The target is a DUF3870 domain-containing protein from Bacillales.

Target sequence: MTNVPLPRYTDDAYILATGFAQLPKGTPLTDSQKMFACSLVMDSRTDLVVDASFTFLMGLNEEFIRGLVIGAYLPAEWEKLQATIRKRALVPTQGTVLQALRSALDRYLEGKQQV

Starting binder sequence: SFEEQVRIVGDEDVAQQMNDAFLRFRAEGSLDGLKNFLQELFRVAEENGVSPDATIRFWDYVQAN

The two are predicted to dock like this:
């Protein structure tokens, strides 16, 4: 359970999970920023992605990728979501996005196991 | 506690800067605010020689209280 203040998501079933991935060596971003972060707000009753946020994405790119992620049921639809992102999000950070997203999902699943 | 934040970060002034950024995020209370905080956290870490691992541990600590 996270103690981060997101008052928009007040239902006890909502869980925030943040994952990290290192940007690939040799990109323009790696000299000034080393870690890419993805935050997911999950409805733990259904495993629905309610909201998502990504660092270092341009506004349009973030909005587009958020639109692919929000509404997915994870982990059940992970393979479908991954394939969709690979097919439709043709951006240099695609691999890093997928890594950070998986990292966030893993943290969510670990958090659900804790009682 | 702030003492544990300093222990994780390894520098009191840097830990204060990171904590101040967290407090600004807490005041805003939005997913966009969290994004901005995380970006600032890693920027401050790089500027001051704090490792990415220590920075992630700082985040894990403050979100857990």
């Amino acid at each position: 359970m996270t103690n981060v203040p997101l008052p928009r998501y007040t239902d006890d079933a909502y869980i925030l999970a943040t994952g990290f991935a290192q940007l690939p060596k040799g990109t323009p971003l790696t000299d000034s920023q080393k870690m890419f972060a993805c935050s997911l707000v999950m409805d733990s009753r259904t495993d629905l992605v309610v909201d998502a946020s990504f660092t270092f994405l341009m506004g349009l790119n973030e909005e587009f990728i958020r639109g692919l992620v929000i509404g997915a049921y994870l982990p059940a639809e992970w393979e479908k979501l991954q394939a969709t992102i690979r097919k439709r999000a043709l951006v240099p950070t695609q691999g890093t996005v997928l890594q950070a997203l998986r990292s966030a999902l893993d943290r969510y699943l670990e958090g659900k196991q804790q009682v | 506690s702030f003492e544990e934040q300093v222990r994780i970060v390894g520098d009191e002034d840097v830990a204060q800067q990171m904590n101040d950024a967290f407090l600004r995020f807490r005041a805003e209370g939005s997913l966009d605010g969290l994004k901005n905080f995380l970006q600032e956290l890693f920027r401050v870490a790089e500027e001051n020689g704090v490792s990415p691992d220590a920075t992630i541990r700082f985040w894990d600590y403050v979100q857990a209280n």

All structures and changes in binding described here are computed predictions, not measurements.

The first mutant, R26K, registers no appreciable change in predicted affinity. Arg26, in helix 2 of the binder, rests against target Pro5, and lysine does the same. One long, positively charged side chain apparently stands in for the other, and the starting design remains the parent sequence.

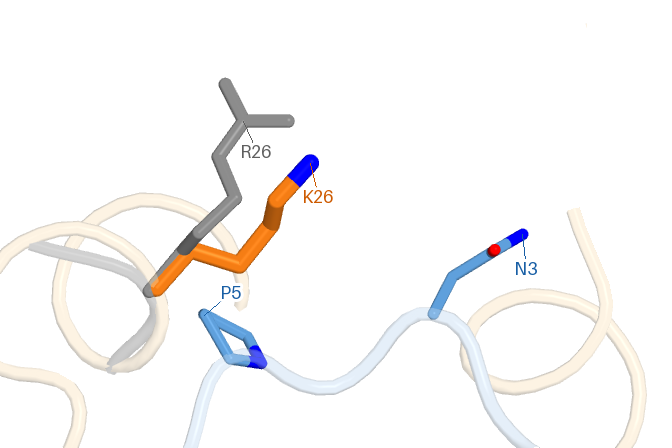
R26K beside target Asn3 and Pro5, with the old side chain in gray, the new one in orange and target residues in blue. Only one of the repeated predictions is pictured each time, with dashes for its possible hydrogen bonds; the discussion ignores those that don't recur across predictions.

Think of L38K as a downgrade to predicted binding. Leu38, in binder helix 3, lies against Ala37 on a target strand, whereas the lysine cannot be placed reliably. A charge is probably unwelcome on this nonpolar patch, and leucine stays.

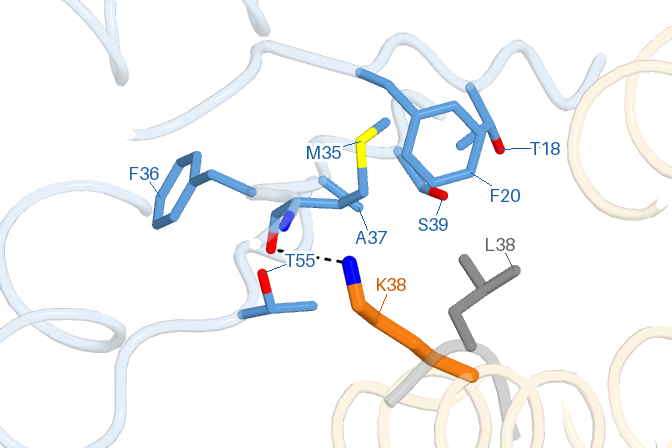
L38K with target Thr18, Phe20, Ala37 and their neighbors.

A64I, compared with the parent sequence, is predicted to preserve affinity. Ala64 in binder helix 4 only grazes target Asn3, and isoleucine adds just a glancing approach to target Met1. The larger side chain seems to find little to hold, and it is not kept.

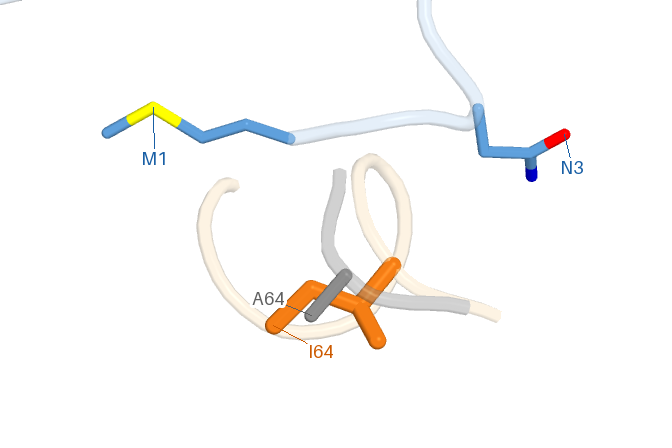
A64I near target Met1 and Asn3.

With Q63M, the design is expected to be a far better binder than the parent sequence. Gln63 in binder helix 4 shares a backbone-to-backbone hydrogen bond with target Asn3, while methionine instead sits against target Val4. Binder Trp59 leaves that valine, but binder Leu38 gains target Thr18, and binder Phe42 gains target Phe36 and Ala37. A flexible, nonpolar side chain suits the valine and may also let helix 3 settle more closely on the target strands. This mutant becomes the parent sequence.

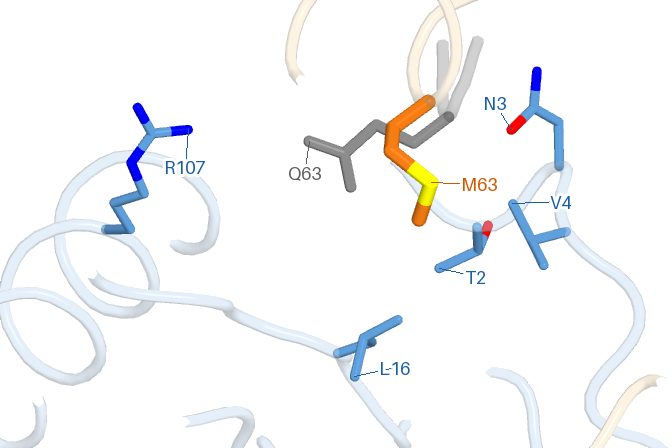
Q63M with target Asn3, Val4, Leu16 and Arg107.

If S30T is introduced, the computed verdict for binding is no change. Ser30 lies in a binder loop and skims target Pro5 and Leu6, as does the similarly small, polar threonine. Packing gained and lost elsewhere appears to balance, and the parent sequence is unchanged.

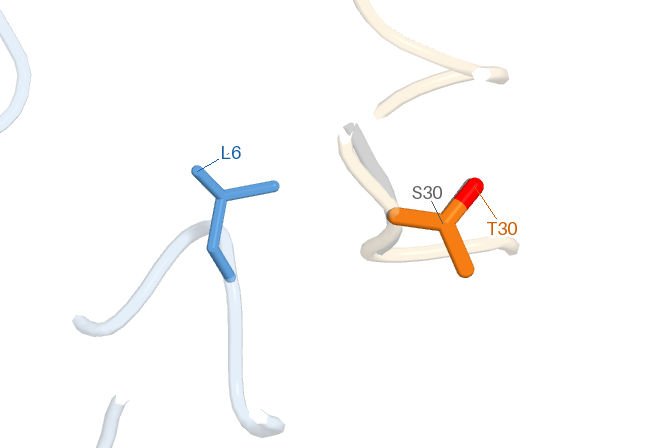
S30T beside target Leu6.

Within the binder, the L31K change greatly decreases predicted affinity. Leu31 in helix 3 nestles against target Val41, Asp51, Ala52 and Ser53, all on strands. Lysine might seem a partner for the aspartate, but its modelled position is too uncertain to show any pairing. The site probably favors compact nonpolar packing, and leucine is retained.

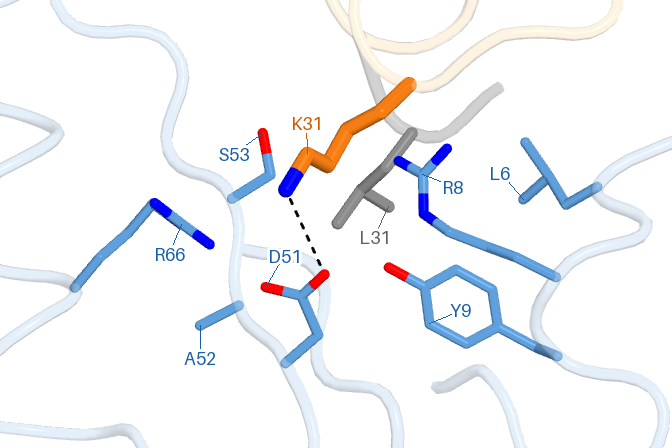
L31K with target Asp51, Ala52, Ser53 and nearby residues including Arg8 and Arg66.

The F25L mutant registers a fall in predicted affinity. Phe25 in binder helix 2 spans target Val4 and Leu6, while leucine reaches only the valine. Other contacts shift both ways: binder Leu38 trades target Thr18 for Phe20, for example, and binder Gln39 and Phe42 stop packing against target Phe56. The ring's longer reach seems useful along the target's N-terminal segment, so phenylalanine stays.

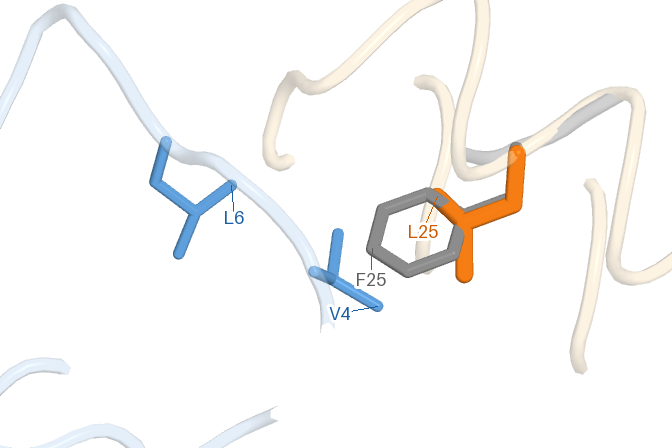
F25L with target Val4 and Leu6.

W59F can be thought of as an upgrade to modelled binding. In binder helix 4, both rings lie against target Thr18 and Phe20. With phenylalanine present, binder Leu38 also reaches target Phe20, although binder Glu46 loses a hydrogen bond to target Ser32. The smaller ring may preserve the aromatic contact while leaving its neighbors more room to pack. W59F joins Q63M in the parent sequence.

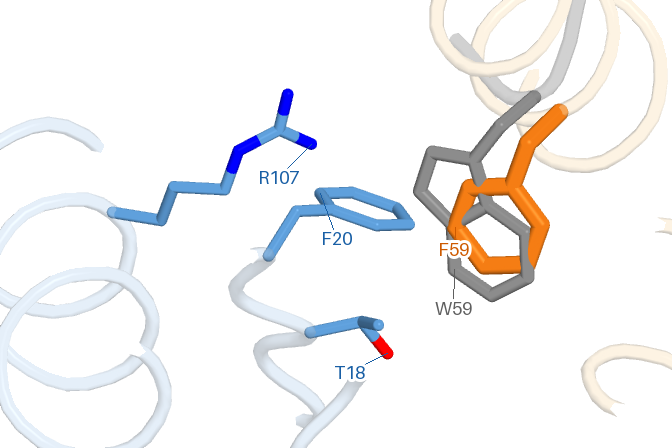
W59F with target Thr18, Phe20 and Arg107.

Relative to this parent sequence, K35L is predicted to reduce affinity sharply. Lys35 in binder helix 3 runs along target Phe54 and Thr55 and forms a salt bridge with target Glu62. Leucine keeps only the threonine contact, and binder Leu31 and Met63 lose target Val41 and Val4, respectively. Lysine offers both a hydrocarbon stem and a charged tip, and a branched, uncharged side chain apparently cannot replace that combination. The mutation is dropped.

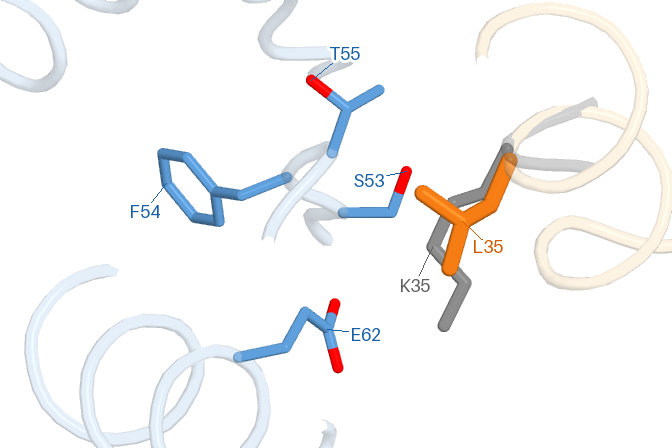
K35L with target Ser53, Phe54, Thr55 and Glu62.

S30M is expected to give a far poorer binder than the parent sequence. Binder Ser30 only brushes target Leu6, and methionine makes no lasting contact with the target. Farther away, binder Phe22 and Phe25 lose target Val4, and binder Lys35 loses target Phe54. A long nonpolar residue may disturb the loop that positions helices 2 and 3, where the smaller threonine is tolerated. Serine is retained.

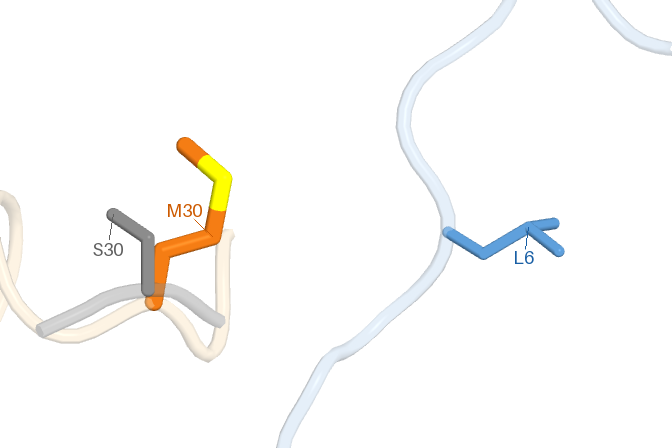
S30M beside target Leu6.

If F59H is introduced, the predicted result is a severe impairment of binding. Histidine keeps the packing of binder Phe59 against target Thr18 and Phe20 and adds a hydrogen bond to the threonine. Binder Glu46 also gains a salt bridge to target Lys34, but binder Leu38 loses target Thr18 and Thr55. Shielding a polar ring from water may cost more than the new bonds repay, and phenylalanine stays.

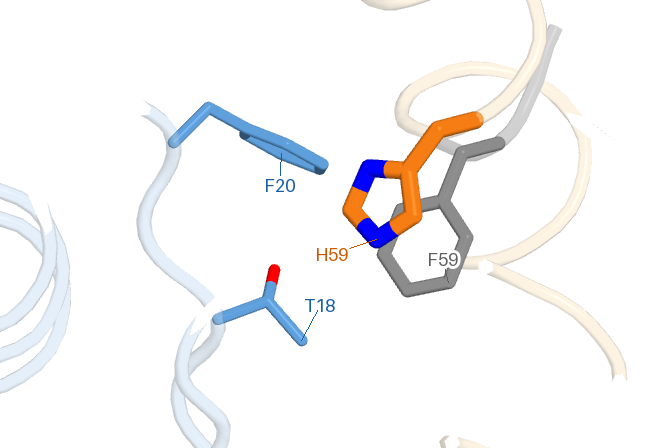
F59H with target Thr18 and Phe20.

In the binder, the F42L change leaves computed affinity about the same. Phe42 in helix 3 covers target Phe20, Met35, Phe36, Ala37 and Phe56. Leucine reaches all but the alanine, while binder Leu38 slips off target Thr55. This patch seems to need hydrophobic bulk more than an aromatic ring as such. The parent sequence keeps phenylalanine.

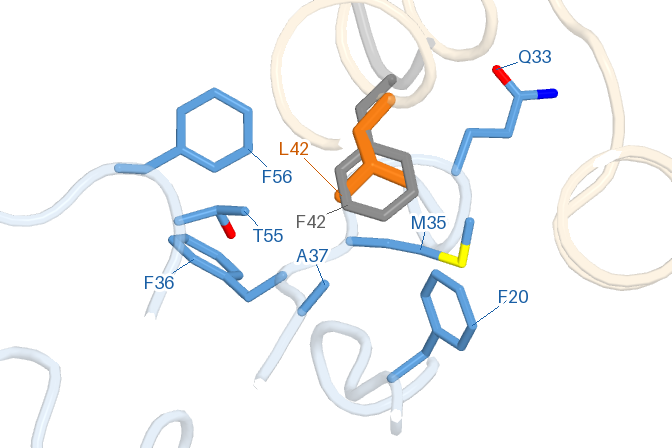
F42L among target Phe20, Met35, Phe36, Ala37 and Phe56.

For K35A, predicted affinity goes down. Alanine makes only faint contact with target Ser53, Phe54 and Thr55, and the salt bridge to target Glu62 disappears. Binder Asp32 now lies close to that glutamate, a likely source of repulsion, and some packing against target Val4 and Thr18 is lost. As with K35L, the result suggests that the lysine's reach and charge matter, and it is retained.

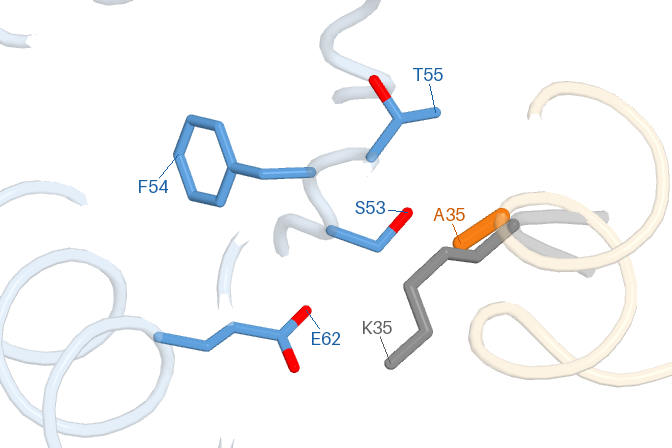
K35A with target Ser53, Phe54, Thr55 and Glu62.

Think of L34F/E46L/P52A as a large downgrade to predicted binding. In binder helix 3, Phe34 keeps the leucine's contact with target Leu16 and adds Ser39, while Leu46 extends the glutamate's contact with target Lys34 to Ser32 and Gln33. In binder helix 4, Ala52 holds target Met35 but loses the proline's contact with target Gln22. Crowding by the ring, a nonpolar residue on a polar loop, or loss of the rigid proline could each contribute, but their effects cannot be separated. None is carried forward.

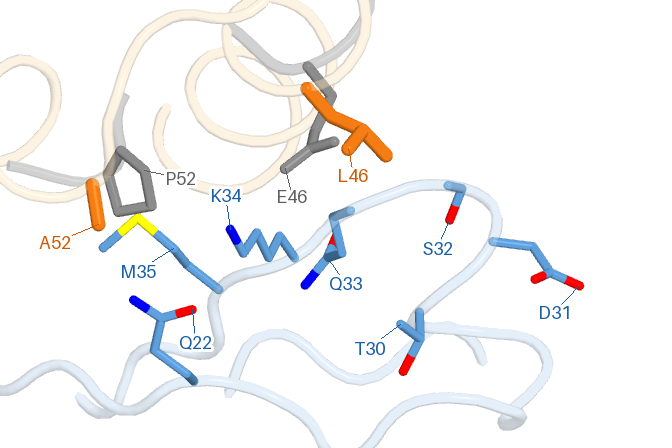
E46L and P52A with target Gln22, Ser32, Gln33, Lys34 and Met35.

A64H, set against the parent sequence, is predicted to maintain affinity. Binder Ala64 just skirts target Met1, and histidine adds an equally light touch on target Thr2. Like A64I, this points to a tolerant position at the rim of the interface. Alanine stays.

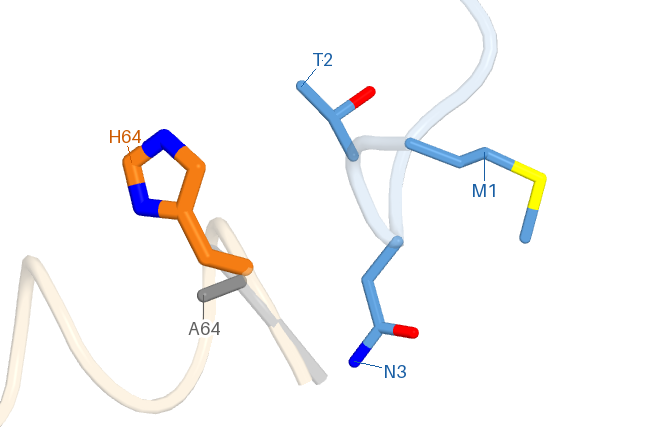
A64H near target Met1, Thr2 and Asn3.

With S30T/N36D/F59H, the design is expected to bind far more poorly than the parent sequence. Binder Thr30 grazes target Pro5 as well as Leu6, and binder position 36 has no persistent target contact as either asparagine or aspartate. Binder His59 again hydrogen-bonds to target Thr18, which binder Leu38 again loses. Because F59H alone gives a large predicted loss and S30T alone is neutral in an earlier parent sequence, histidine is the probable cause, although N36D is untested by itself. The mutant is set aside.

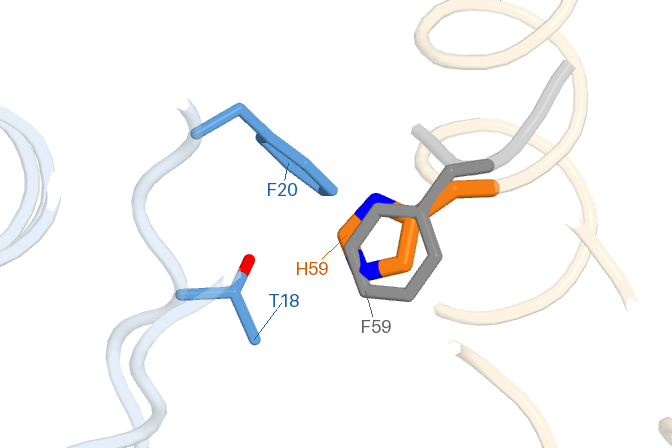
The F59H mutation of the triple mutant, with target Thr18 and Phe20.

If E46Q is introduced, modelled binding is essentially unchanged. Binder Glu46 leans on target Lys34, whereas glutamine rests against target Gln33 and hydrogen-bonds to the backbone of both residues. On this target loop, the new bonds may simply replace bonds to water. Glutamate remains in the parent sequence.

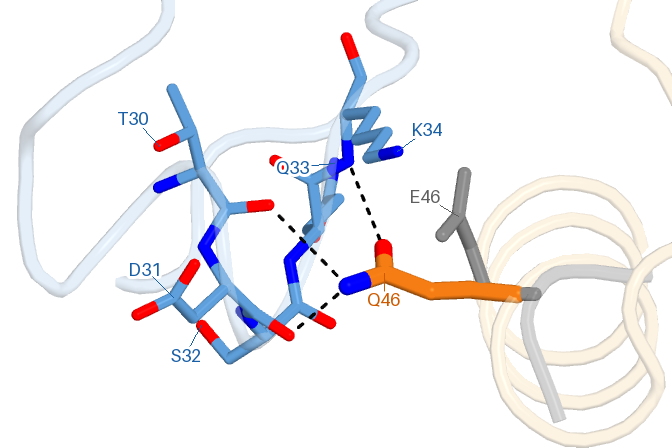
E46Q beside target Ser32, Gln33 and Lys34.

Within the binder, the combined change S30T/Q39K/N65L increases predicted affinity. Lys39 in binder helix 3 keeps the glutamine's packing against target Thr55 and its hydrogen bond to the backbone of target Phe56, though it no longer packs against that phenylalanine. Binder Thr30 lightly meets target Pro5 in addition to Leu6, and binder position 65 has no lasting target contact before or after. Elsewhere, binder Lys35 gains target Ser53, and binder Met63 loses target Val4. These contacts do not clearly explain the gain, and no single mutation can take the credit. All three enter the parent sequence.

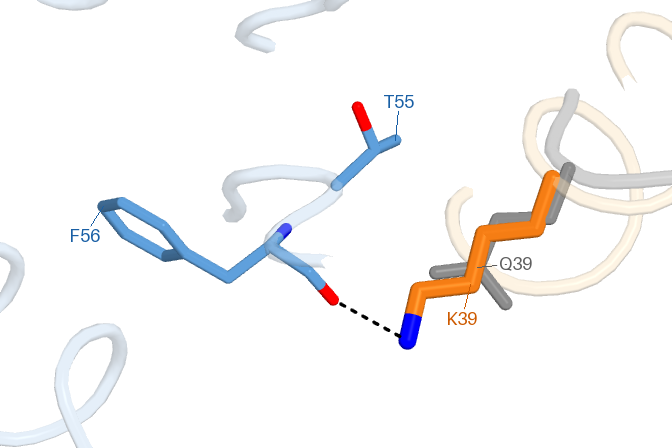
The Q39K mutation with target Thr55 and Phe56.

The L38V mutant registers a steep drop in predicted affinity. Binder Leu38 reaches target Thr18, Phe20 and Ala37, but valine meets only target Thr55. Binder Phe42 also loses target Phe36 and Ala37, and binder Lys35 loses target Ser53. Valine is nonpolar but shorter, so together with L38K the result suggests that the site needs both the length and the hydrophobicity of leucine. The mutation is not kept.

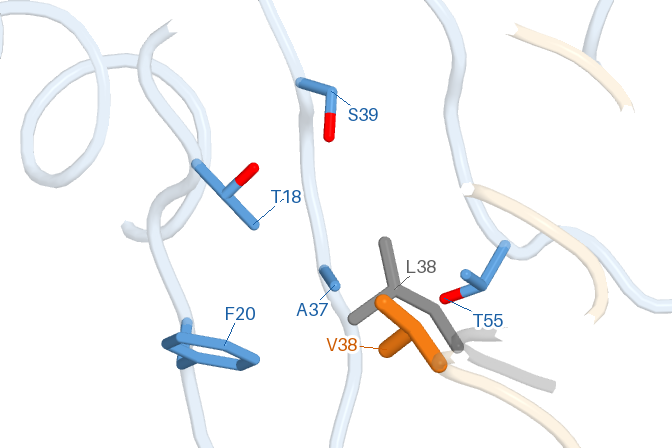
L38V with target Thr18, Phe20, Ala37, Ser39 and Thr55.

The best design of the series carries S30T/Q39K/W59F/Q63M/N65L. It is predicted to bind far better than the starting design, and its interface is modelled with confidence.

Final binder sequence: SFEEQVRIVGDEDVAQQMNDAFLRFRAEGTLDGLKNFLKELFRVAEENGVSPDATIRFFDYVMAL

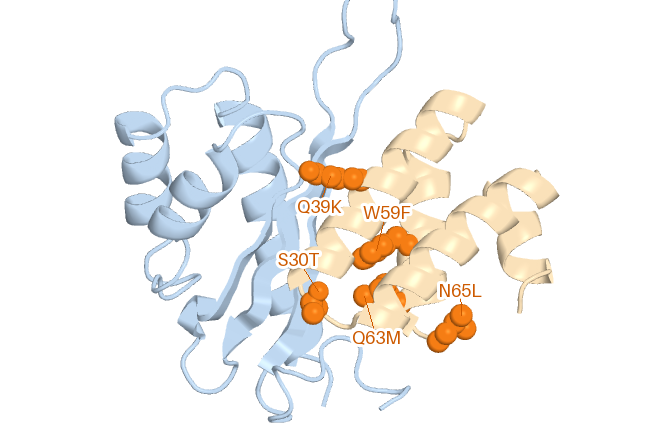
The whole final complex, with the target in pale blue, the binder in pale orange and the side chains that differ from the start as orange spheres.

For this target, the predictions favor a closely fitted nonpolar surface, presented by binder helices 3 and 4 to the target's strands. Binder position 31 favors leucine against target Val41 and Asp51 to Ser53, and position 38 favors leucine against target Thr18, Phe20 and Ala37. Alongside it, binder position 59 does better with phenylalanine than with tryptophan, while position 42 accepts phenylalanine or leucine. Toward the target's N-terminal segment, phenylalanine is preferred to leucine at binder position 25. Methionine is strongly preferred to glutamine at binder position 63, although its contact with target Val4 does not persist in the final model.

Around this core, the predictions favor binder Lys35 paired with target Glu62. The final model also has binder Lys39 bonded to the backbone of target Phe56 and binder Asp60 paired with target Arg107, though neither is tested in isolation. Changes at binder position 64, and glutamine at 46, make little difference. The choices to avoid in the binder are a charged residue such as lysine at 31 or 38, a shortened side chain at 38, a polar ring at 59, loss of the lysine at 35, and a long nonpolar residue in place of serine or threonine at 30.